# Designing a nanobody against translation initiation factor IF-2 subunit beta

The target is translation initiation factor IF-2 subunit beta from a Micrarchaeota archaeon.

Target sequence, possibly a single domain: MSSANYEALLTRVKEKHSVKTSSGERFEAPVFIIALVGSKTFIKNFEEVAEKLRRPKEFLAKFLFKELATPGALQGRELILHAKLQPRLMQEKLASFITRMVMCKECGKPDTHLEHGGRHVEFIVCEACGARRPAL

Starting nanobody, numbered sequentially along the chain: EVQLAESGGGLVEPGGSLRLSCAASGRISSVFAMGWGRQAPGKQRELVATIFSGGITLYVDSVKGRFTISRDNAKNTVYLQMNSLKPEDTAVYYCNAATKTSPSESKESWGQGTQVTVSS

Predicted structure:
């Protein structure tokens, strides 16, 4: 399989991440829409993904810069990463963000939001069960 | 150097079910995703289901609600439960594993494939 065909295949798997809850209900997580242009990677729907996860886009971008060891910039509704990144790895980083920064550790539901707790302190607060934890 | 062994393919009637298995071995410590691709005659291979190490799954629309990927971490094995099979699902199904080679790069491994045929 050529890398171009593989990348096109991954782009066509653009609509959903799925996470099963303990009740068997499915969380329909968003996916990144990725374009590789020259030596850069564009996440075309970046702001939409952040909005669906109820997170500031800057919060999601900071996570990615750290996890991918790659600088970048927010540009309009997109994120531009200053490296040619494998699409499968990009979707893994989104999946990791959802598990670590969105899913409630107590009830396993994705219905959470950030609350500001003071000088650069953020908490993840579950709307379903009320659990609170630091966003680390 | 990840080795993938698929099983479970076969001939089934429309509306039937099959369960595919894929055991991973070798240098599996850096595997971050496993999944299934399929290739129908005359078509390009398409990735249809993925499970990431954190448990999140991804499906293409054409199989959503009918196929379920799951993993047994103790056996390093992933399964694809395929229900409500249609003739359009006829393809060779390949197990897939993705490994990290750096923070920003990954490598794909593919199995030998197992034939799934859905016909009356």
């Amino acid at each position: 399989m050529s890398s171009a065909n593989y990348e096109a295949l991954l782009t066509r798997v653009k609509e959903k991440h799925s996470v099963k809850t303990s009740s068997g209900e499915r969380f329909e997580a968003p996916v990144f829409i990725i374009a590789l242009v020259g030596s850069k990677t564009f996440i075309k729907n970046f702001e939409e993904v952040a909005e669906k996860l109820r997170r500031p886009k800057e919060f999601l971008a900071k996570f990615l810069f750290k996890e991918l060891a790659t600088p970048g910039a927010l540009q309009g509704r997109e994120l531009i990463l200053h490296a040619k990144l494998q699409p499968r790895l990009m979707q893994e980083k989104l999946a990791s963000f959802i598990t670590r920064m969105v899913m409630c550790k107590e009830c396993g539901k994705p219905d959470t939001h950030l609350e500001h707790g003071g000088r650069h302190v953020e908490f993840i607060v579950c709307e379903a069960c009320g659990a609170r934890r630091p966003a680390l | 150097e990840v080795q993938l062994a698929e099983s479970g393919g076969g001939l089934v009637e429309p509306g039937g079910s099959l369960r595919l298995s894929c055991a991973a071995s070798g240098r599996i410590s850096s595997v971050f995703a496993m999944g299934w691709g399929r290739q129908a005659p005359g078509k390009q291979r398409e990735l249809v289901a993925t499970i990431f190490s954190g448990g999140i799954t991804l499906y293409v629309d054409s199989v959503k609600g009918r196929f379920t990927i799951s993993r047994d971490n103790a056996k390093n094995t992933v399964y694809l439960q395929m229900n409500s099979l249609k003739p359009e699902d006829t393809a060779v199904y390949y197990c897939n594993a993705a490994t990290k080679t750096s923070p920003s790069e990954s490598k794909e491994s593919w199995g030998q494939g197992t034939q799934v045929t859905v016909s009356s």

Every structure here, and every verdict on whether a change helps, harms or preserves binding, is computed rather than measured.

## CDR1 and CDR2 along the target's Arg88 helix

The first step combines F32L, T50V and A98K, and it scores far below the starting design. Originally, the binder's Phe32 rests against target Arg88, Leu89 and Glu92, Thr50 hydrogen-bonds to Arg88, and Ala98 just grazes that arginine. The variant cannot be placed reliably. A lost ring, a lost hydroxyl and a positive charge beside Arg88 are all plausible causes.

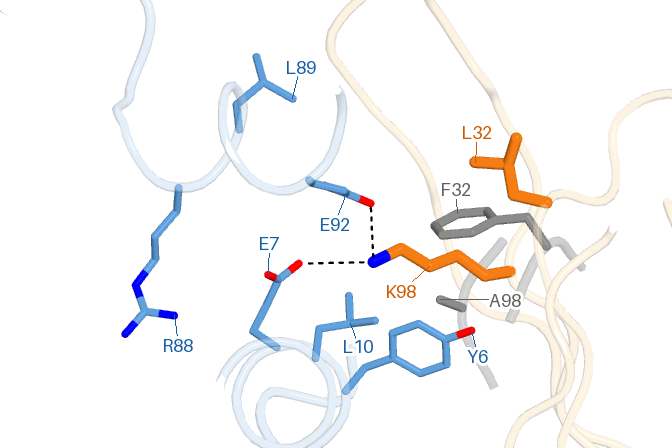
F32L and A98K near target Arg88, Leu89 and Glu92, with old side chains in gray, new ones in orange and target residues in blue. Here and below, any dashes link polar atoms that lie close in one sampled model; the text counts only contacts that most of the models share.

Next comes L58V in CDR2, and predicted binding is stronger. Leu58 lay against target His17, whereas the shorter valine meets Val31 in a shifted pose. The nanobody's framework gains hydrogen bonds to target Arg26, from Thr68 and the backbone of Phe67, while Thr50 loses its bond to Arg88. The benefit may owe as much to this repositioning as to the hydrophobic contact. This becomes the best design so far.

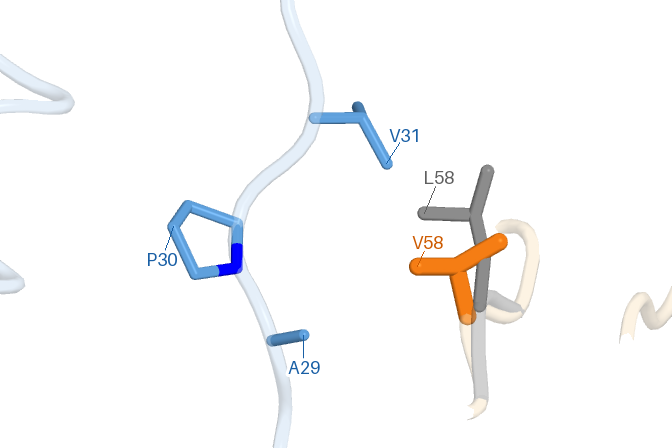
L58V beside target Ala29, Pro30 and Val31, with the old binder laid onto the new pose.

With S53Q, predicted binding is essentially unchanged. Neither serine nor glutamine at this CDR2 position keeps a steady contact with the target, so the longer side chain seems to have little to offer. Ser53 stays.

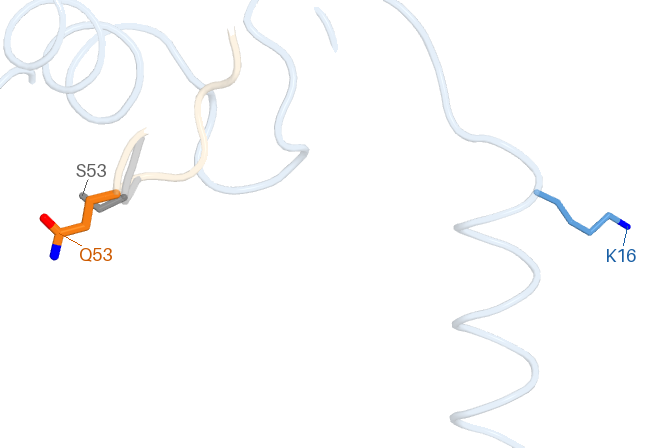
S53Q, shown with target Lys16.

Making T50Q, F52W and P103W together has a large negative predicted effect. The binder's Phe52 had covered target Gln91, Glu92 and Ala95, with Thr50 close to Arg88 and Pro103 brushing Leu89. All three replacements are bulkier and may crowd the interface, but no dependable pose emerges to confirm it.

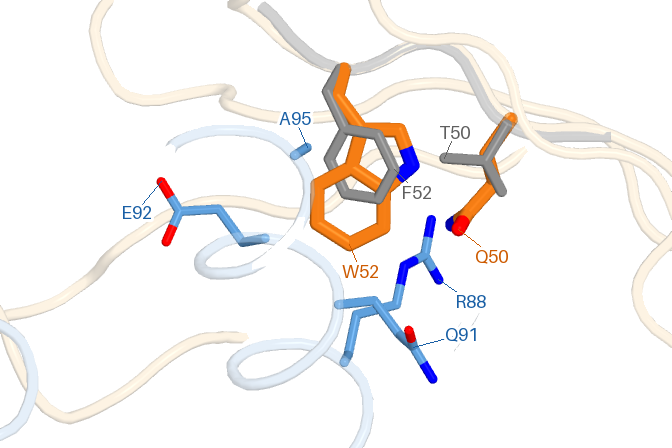
F52W and T50Q overlaid on the earlier pose, near target Arg88, Gln91, Glu92 and Ala95.

The CDR2 combination F52I, I56L and V58L scores below the best design so far. The nanobody docks differently, with Ile52 contacting target Arg88, Gln91 and Glu92 but not Ala95. Position 56 leaves Ala95 and Ile98 for Arg12, Lys16, Val31 and Gln91, and position 58 trades Val31 for glancing contacts. All three side chains remain hydrophobic, which suggests that shape matters here too.

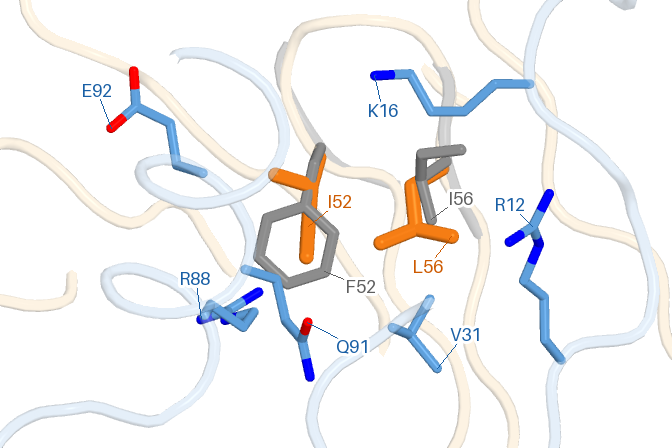
I56L and F52I among target Arg12, Lys16, Val31, Arg88, Gln91 and Glu92, with the old binder laid onto the new pose.

When F32L is made alone, predicted binding is much weaker. Of the phenylalanine's target partners, Arg88, Leu89 and Glu92, leucine keeps only Glu92. The pose shifts, separating the binder's Thr68 from target Arg26 and its Lys100 from Leu89. A broad, flat ring apparently spans this part of the helix in a way leucine cannot, which could also account for the first step's result.

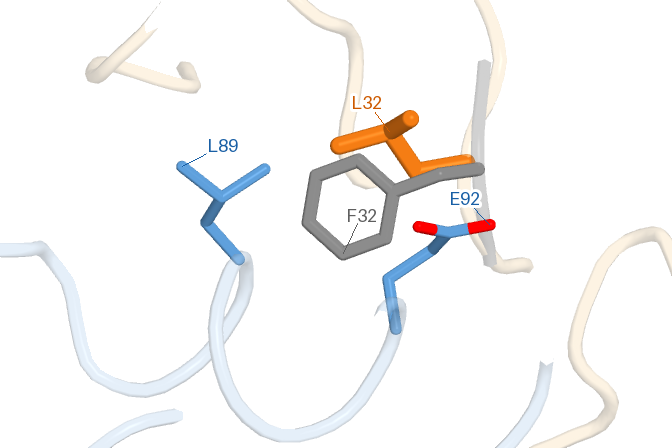
F32L beside target Leu89 and Glu92, with the old binder laid onto the new pose.

Another single substitution, F52D, scores far below the best design so far. It replaces the ring lying over target Gln91, Glu92 and Ala95 with a short, negative side chain, and the model finds no convincing complex. Lost nonpolar surface and repulsion from Glu92 are the likely reasons.

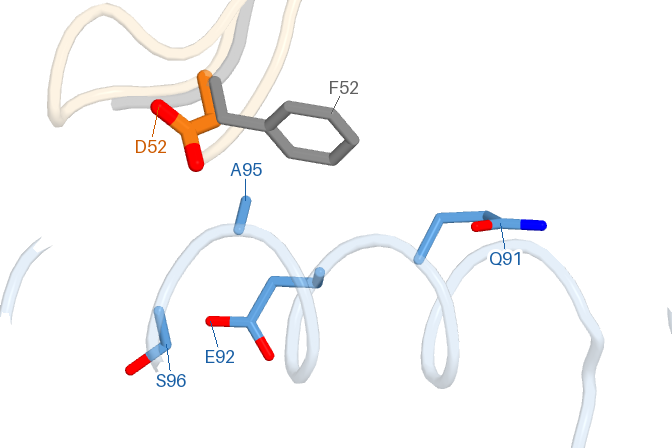
F52D overlaid on the earlier pose, facing target Gln91, Glu92, Ala95 and Ser96.

## Charges and loop shape across the CDRs

For I28T, S53G and K100L, the predicted effect is strongly negative. The binder's Ile28 and Ser53 had no lasting target contacts, but Lys100 lay against target Leu89 and formed a salt bridge with Glu92, despite the nearby positive Lys93. Leucine cannot make that bridge. With the variant's placement uncertain, however, changes in loop shape from the other substitutions could matter as much.

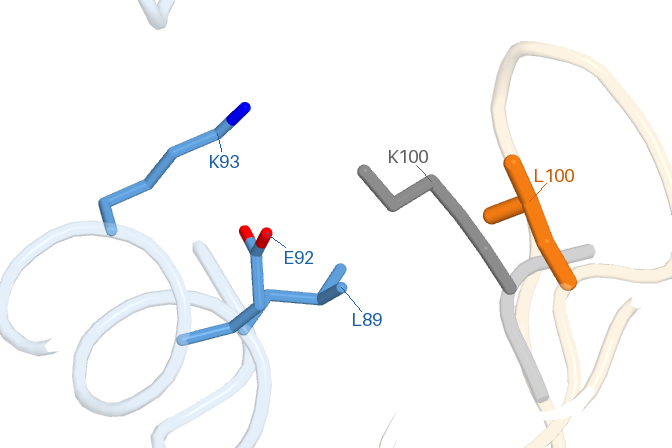
K100L overlaid on the earlier pose, near target Leu89, Glu92 and Lys93.

G54W, G55K and V58G together make predicted binding far weaker. The two CDR2 glycines only skimmed target Thr99 and His17, while Val58 sat against Val31. The variant has no trustworthy pose. Large side chains may strain or crowd the glycine turn, and glycine at 58 offers Val31 no side chain at all.

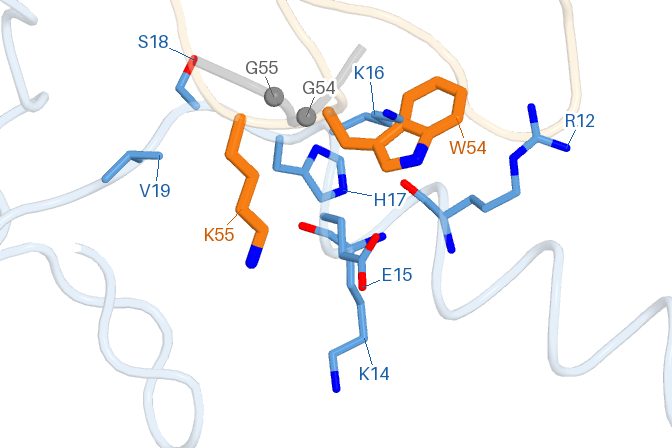
G54W and G55K overlaid on the earlier pose, near target Arg12 and the stretch from Lys14 to Val19.

The step with F32R, A98E and E105H lands far below the best design so far. Beforehand, the binder's Phe32 and Ala98 both touched target Arg88, and Glu105 touched Gln86. Afterward the docking is unresolved. Glutamate might seem a natural partner for Arg88, but it arrives along with the loss of the Phe32 ring and a new positive charge there, so its own effect is unknown.

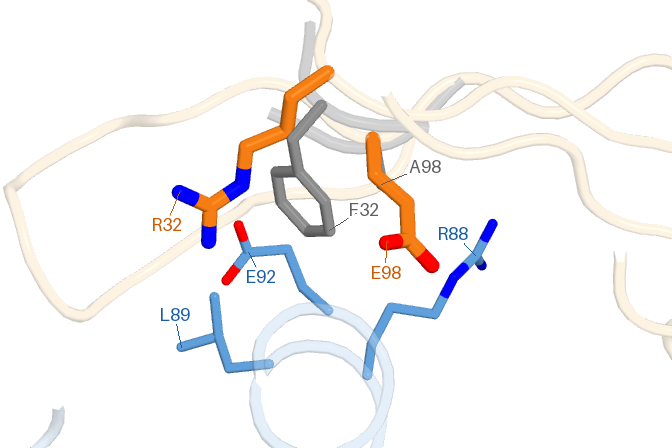
F32R and A98E overlaid on the earlier pose, beside target Arg88, Leu89 and Glu92.

F52N, K100D and E108W have a roughly neutral predicted effect. The pose, though, is different. Asn52 hydrogen-bonds to the backbone of target Lys66 and touches Ala69, and Asp100 forms a salt bridge with Lys62. Trp108, replacing the glutamate that paired with Arg88, lies against Thr70 and Pro71 and bonds to the His82 backbone. A similar score on another surface does not show that the old residues are dispensable in the old pose. These substitutions are not kept.

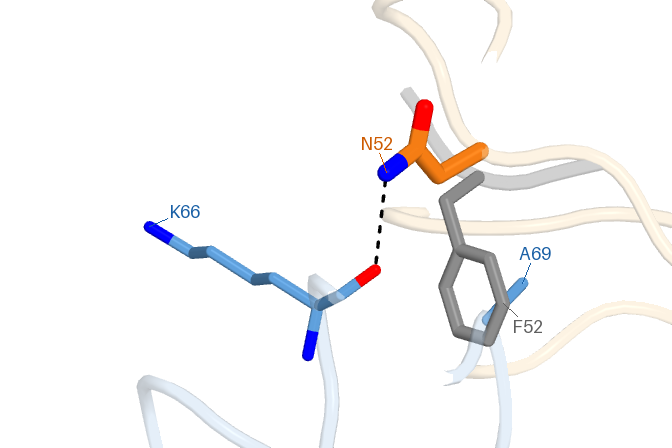
F52N beside target Lys66 and Ala69, with the old binder laid onto the new pose.

## The CDR3 tip and the CDR2 turn

Changing three neighbors in CDR3, with P103L, S104H and E105K, gives stronger predicted binding. Pro103 and Ser104 had made only faint contacts. Now Leu103 rests on target Leu68, while His104 hydrogen-bonds to Thr70 and the Leu68 backbone, leans on Leu85, and pairs backbone to backbone with Gln86. Lys105 touches Gln86 as the glutamate did, and the binder's Thr50 regains its bond to Arg88.

Histidine suits such a mixed surface because its ring offers both a flat face and hydrogen-bonding nitrogens, although no substitution here can be credited alone. All three join L58V in the best design so far.

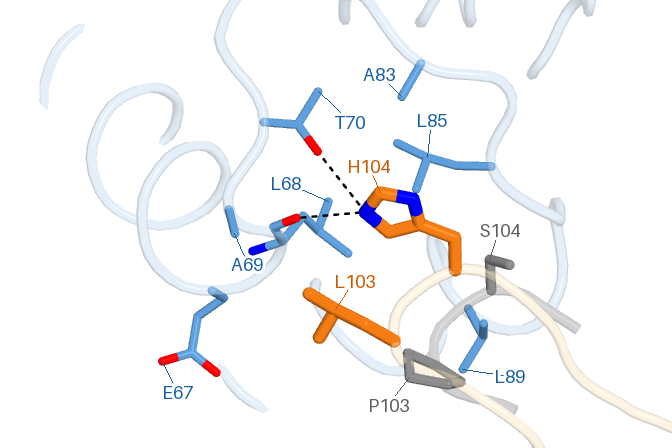
S104H and P103L among target Glu67, Leu68, Ala69, Thr70, Ala83, Leu85 and Leu89.

G54V scores about level with that design. Where glycine hardly reached target Lys16 and Thr99, valine makes contact with Ala95, but the framework's Arg19 loses a salt bridge with target Glu15. Gain and loss may cancel, and Gly54 is retained.

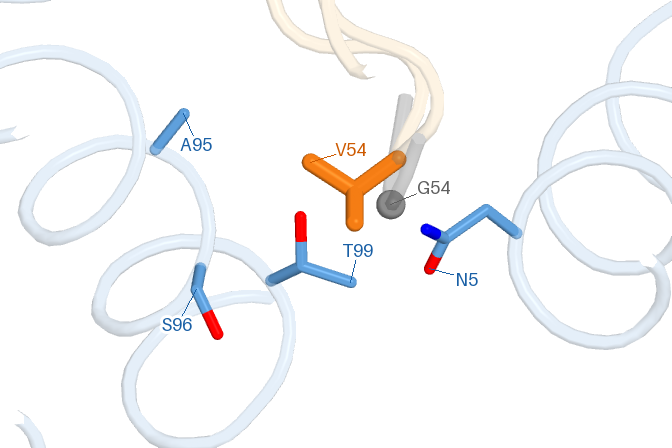
G54V near target Asn5, Ala95, Ser96 and Thr99.

With S106E, predicted binding becomes much weaker. Ser106 hydrogen-bonds to target Gln86 through both backbone and side chain, and touches Leu89. Glutamate keeps the backbone bond, contacts Gln86, Arg88 and Leu89, and bonds to the Leu89 backbone. Elsewhere, the binder's Arg71 even moves away from the like-charged target Lys16. These contacts do not explain so large a drop, though losing the hydroxyl's bond and confining a charge could contribute.

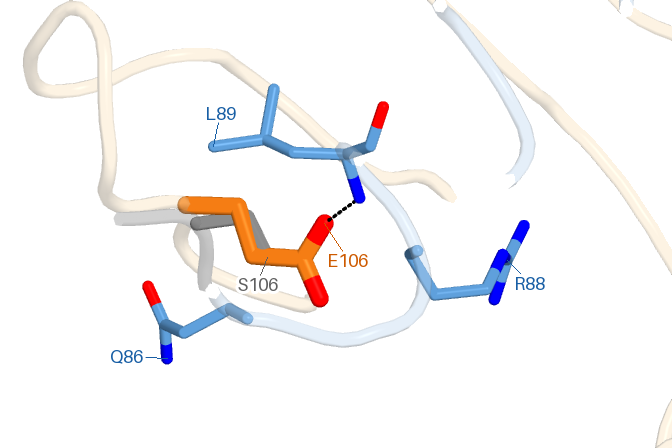
S106E beside target Gln86, Arg88 and Leu89.

## Contacts around target Val31, Gln86 and Arg88

The predicted effect of F32G, V58N and L103V is sharply negative. Glycine gives up Phe32's hold on the target helix, Asn58 exchanges Val31 for a hydrogen bond to the Ala29 backbone, and Val103 only brushes Leu68 and its surroundings. The pose shifts, and the binder's Arg19, Thr50 and Thr68 lose their links to target Glu15, Arg88 and Arg26, respectively. Given the F32L result, the missing ring is probably a major factor.

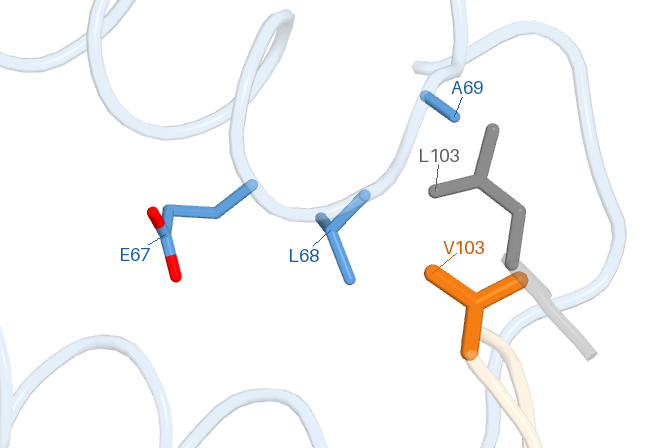
L103V near target Glu67, Leu68 and Ala69.

G55K, V58L and K105R score below the best design so far. Local changes are modest: position 55 grazes target His17 instead of Lys16, Leu58 touches Ala29 as well as Val31, and Arg105 still meets Gln86. In the framework, Arg19 loses its salt bridge with target Glu15, while Arg71 escapes Lys16. The cause is unclear, but the result agrees with the earlier preference for valine at 58.

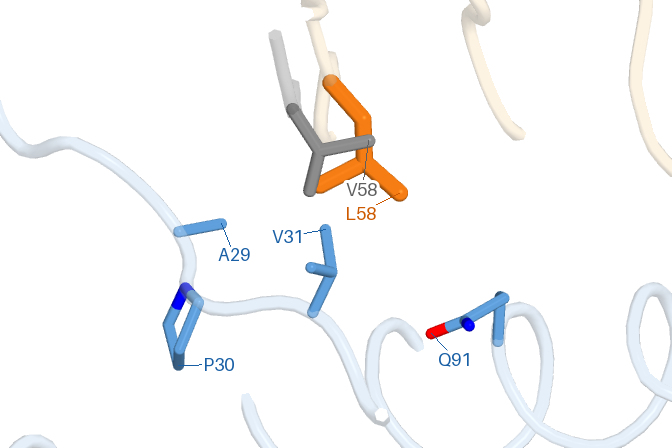
V58L beside target Ala29, Pro30, Val31 and Gln91.

Under A33S, F52I and K105G, predicted binding is far weaker. The binder's Ala33 had been at the edge of target Arg88, Phe52 across Gln91, Glu92 and Ala95, and Lys105 against Gln86. No reliable arrangement is found for the variant. Losing the Phe52 ring is a reasonable suspect, though glycine may also loosen CDR3.

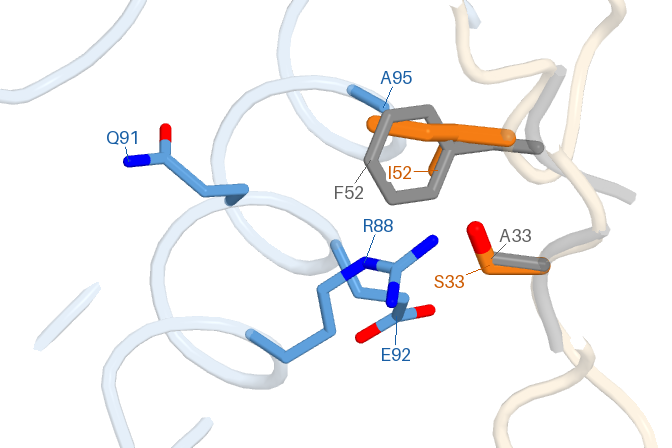
F52I and A33S overlaid on the earlier pose, near target Arg88, Gln91, Glu92 and Ala95.

Combining T50D, A98K and E108Q yields a score far below the best design so far. All three binder positions contacted target Arg88: Thr50 by a hydrogen bond, Ala98 by close packing and Glu108 by a salt bridge. The variant's pose is uncertain. Aspartate could in principle pair with the arginine, but it comes with a potentially repelling lysine and the loss of the existing bridge.

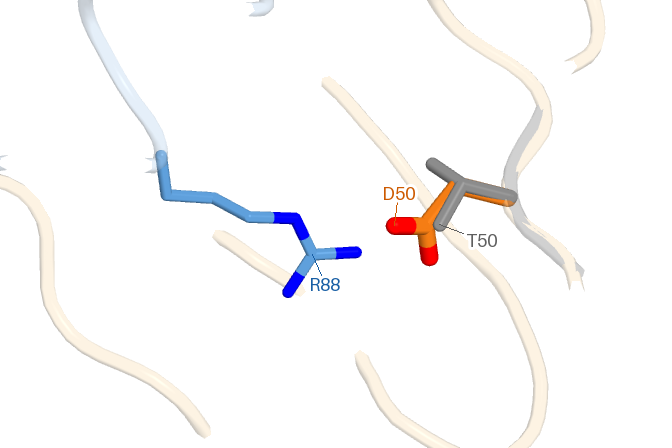
T50D overlaid on the earlier pose, beside target Arg88.

## The interface as a whole

The best design overall carries L58V, P103L, S104H and E105K. It scores far above the start, and its interface is predicted with confidence.

Final sequence: EVQLAESGGGLVEPGGSLRLSCAASGRISSVFAMGWGRQAPGKQRELVATIFSGGITVYVDSVKGRFTISRDNAKNTVYLQMNSLKPEDTAVYYCNAATKTSLHKSKESWGQGTQVTVSS

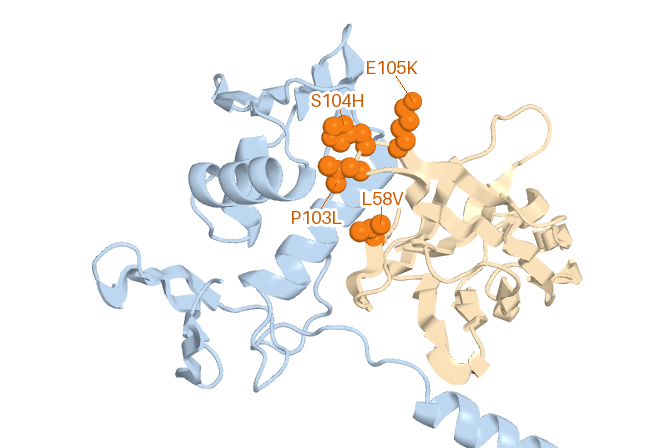
The final complex, with the target in pale blue, the binder in pale orange and side chains that differ from the start as orange spheres.

The predictions favor a binder that covers the target helix from Arg88 to Ala95 with aromatic rings. Phenylalanines at binder positions 32 and 52 have the clearest support, since F32L and F52D each do great harm alone. Target Arg88 is enclosed by Leu47 and the small Ala98, hydrogen bonds from Thr50 and Asn96, and a salt bridge from Glu108.

On one side, the predictions favor compact hydrophobic CDR2 residues: Val58 against target Val31, and Ile56 against Ala95 and Ile98. The framework adds polar support, with Thr68 bonding to target Arg26 and Arg19 pairing with Glu15. On the other side, they favor a CDR3 that reaches target Leu68, Thr70, Leu85 and Gln86, using hydrophobic Leu103, the hydrogen-bonding ring of His104, Lys105 and a small, polar Ser106.

The computed results argue against shrinking the ring at 32, placing aspartate at 52 or glutamate at 106, and returning to leucine at 58. More tentatively, because these changes were only made in combinations, they also discourage charged residues at 98 and reworking several of Arg88's partners at once.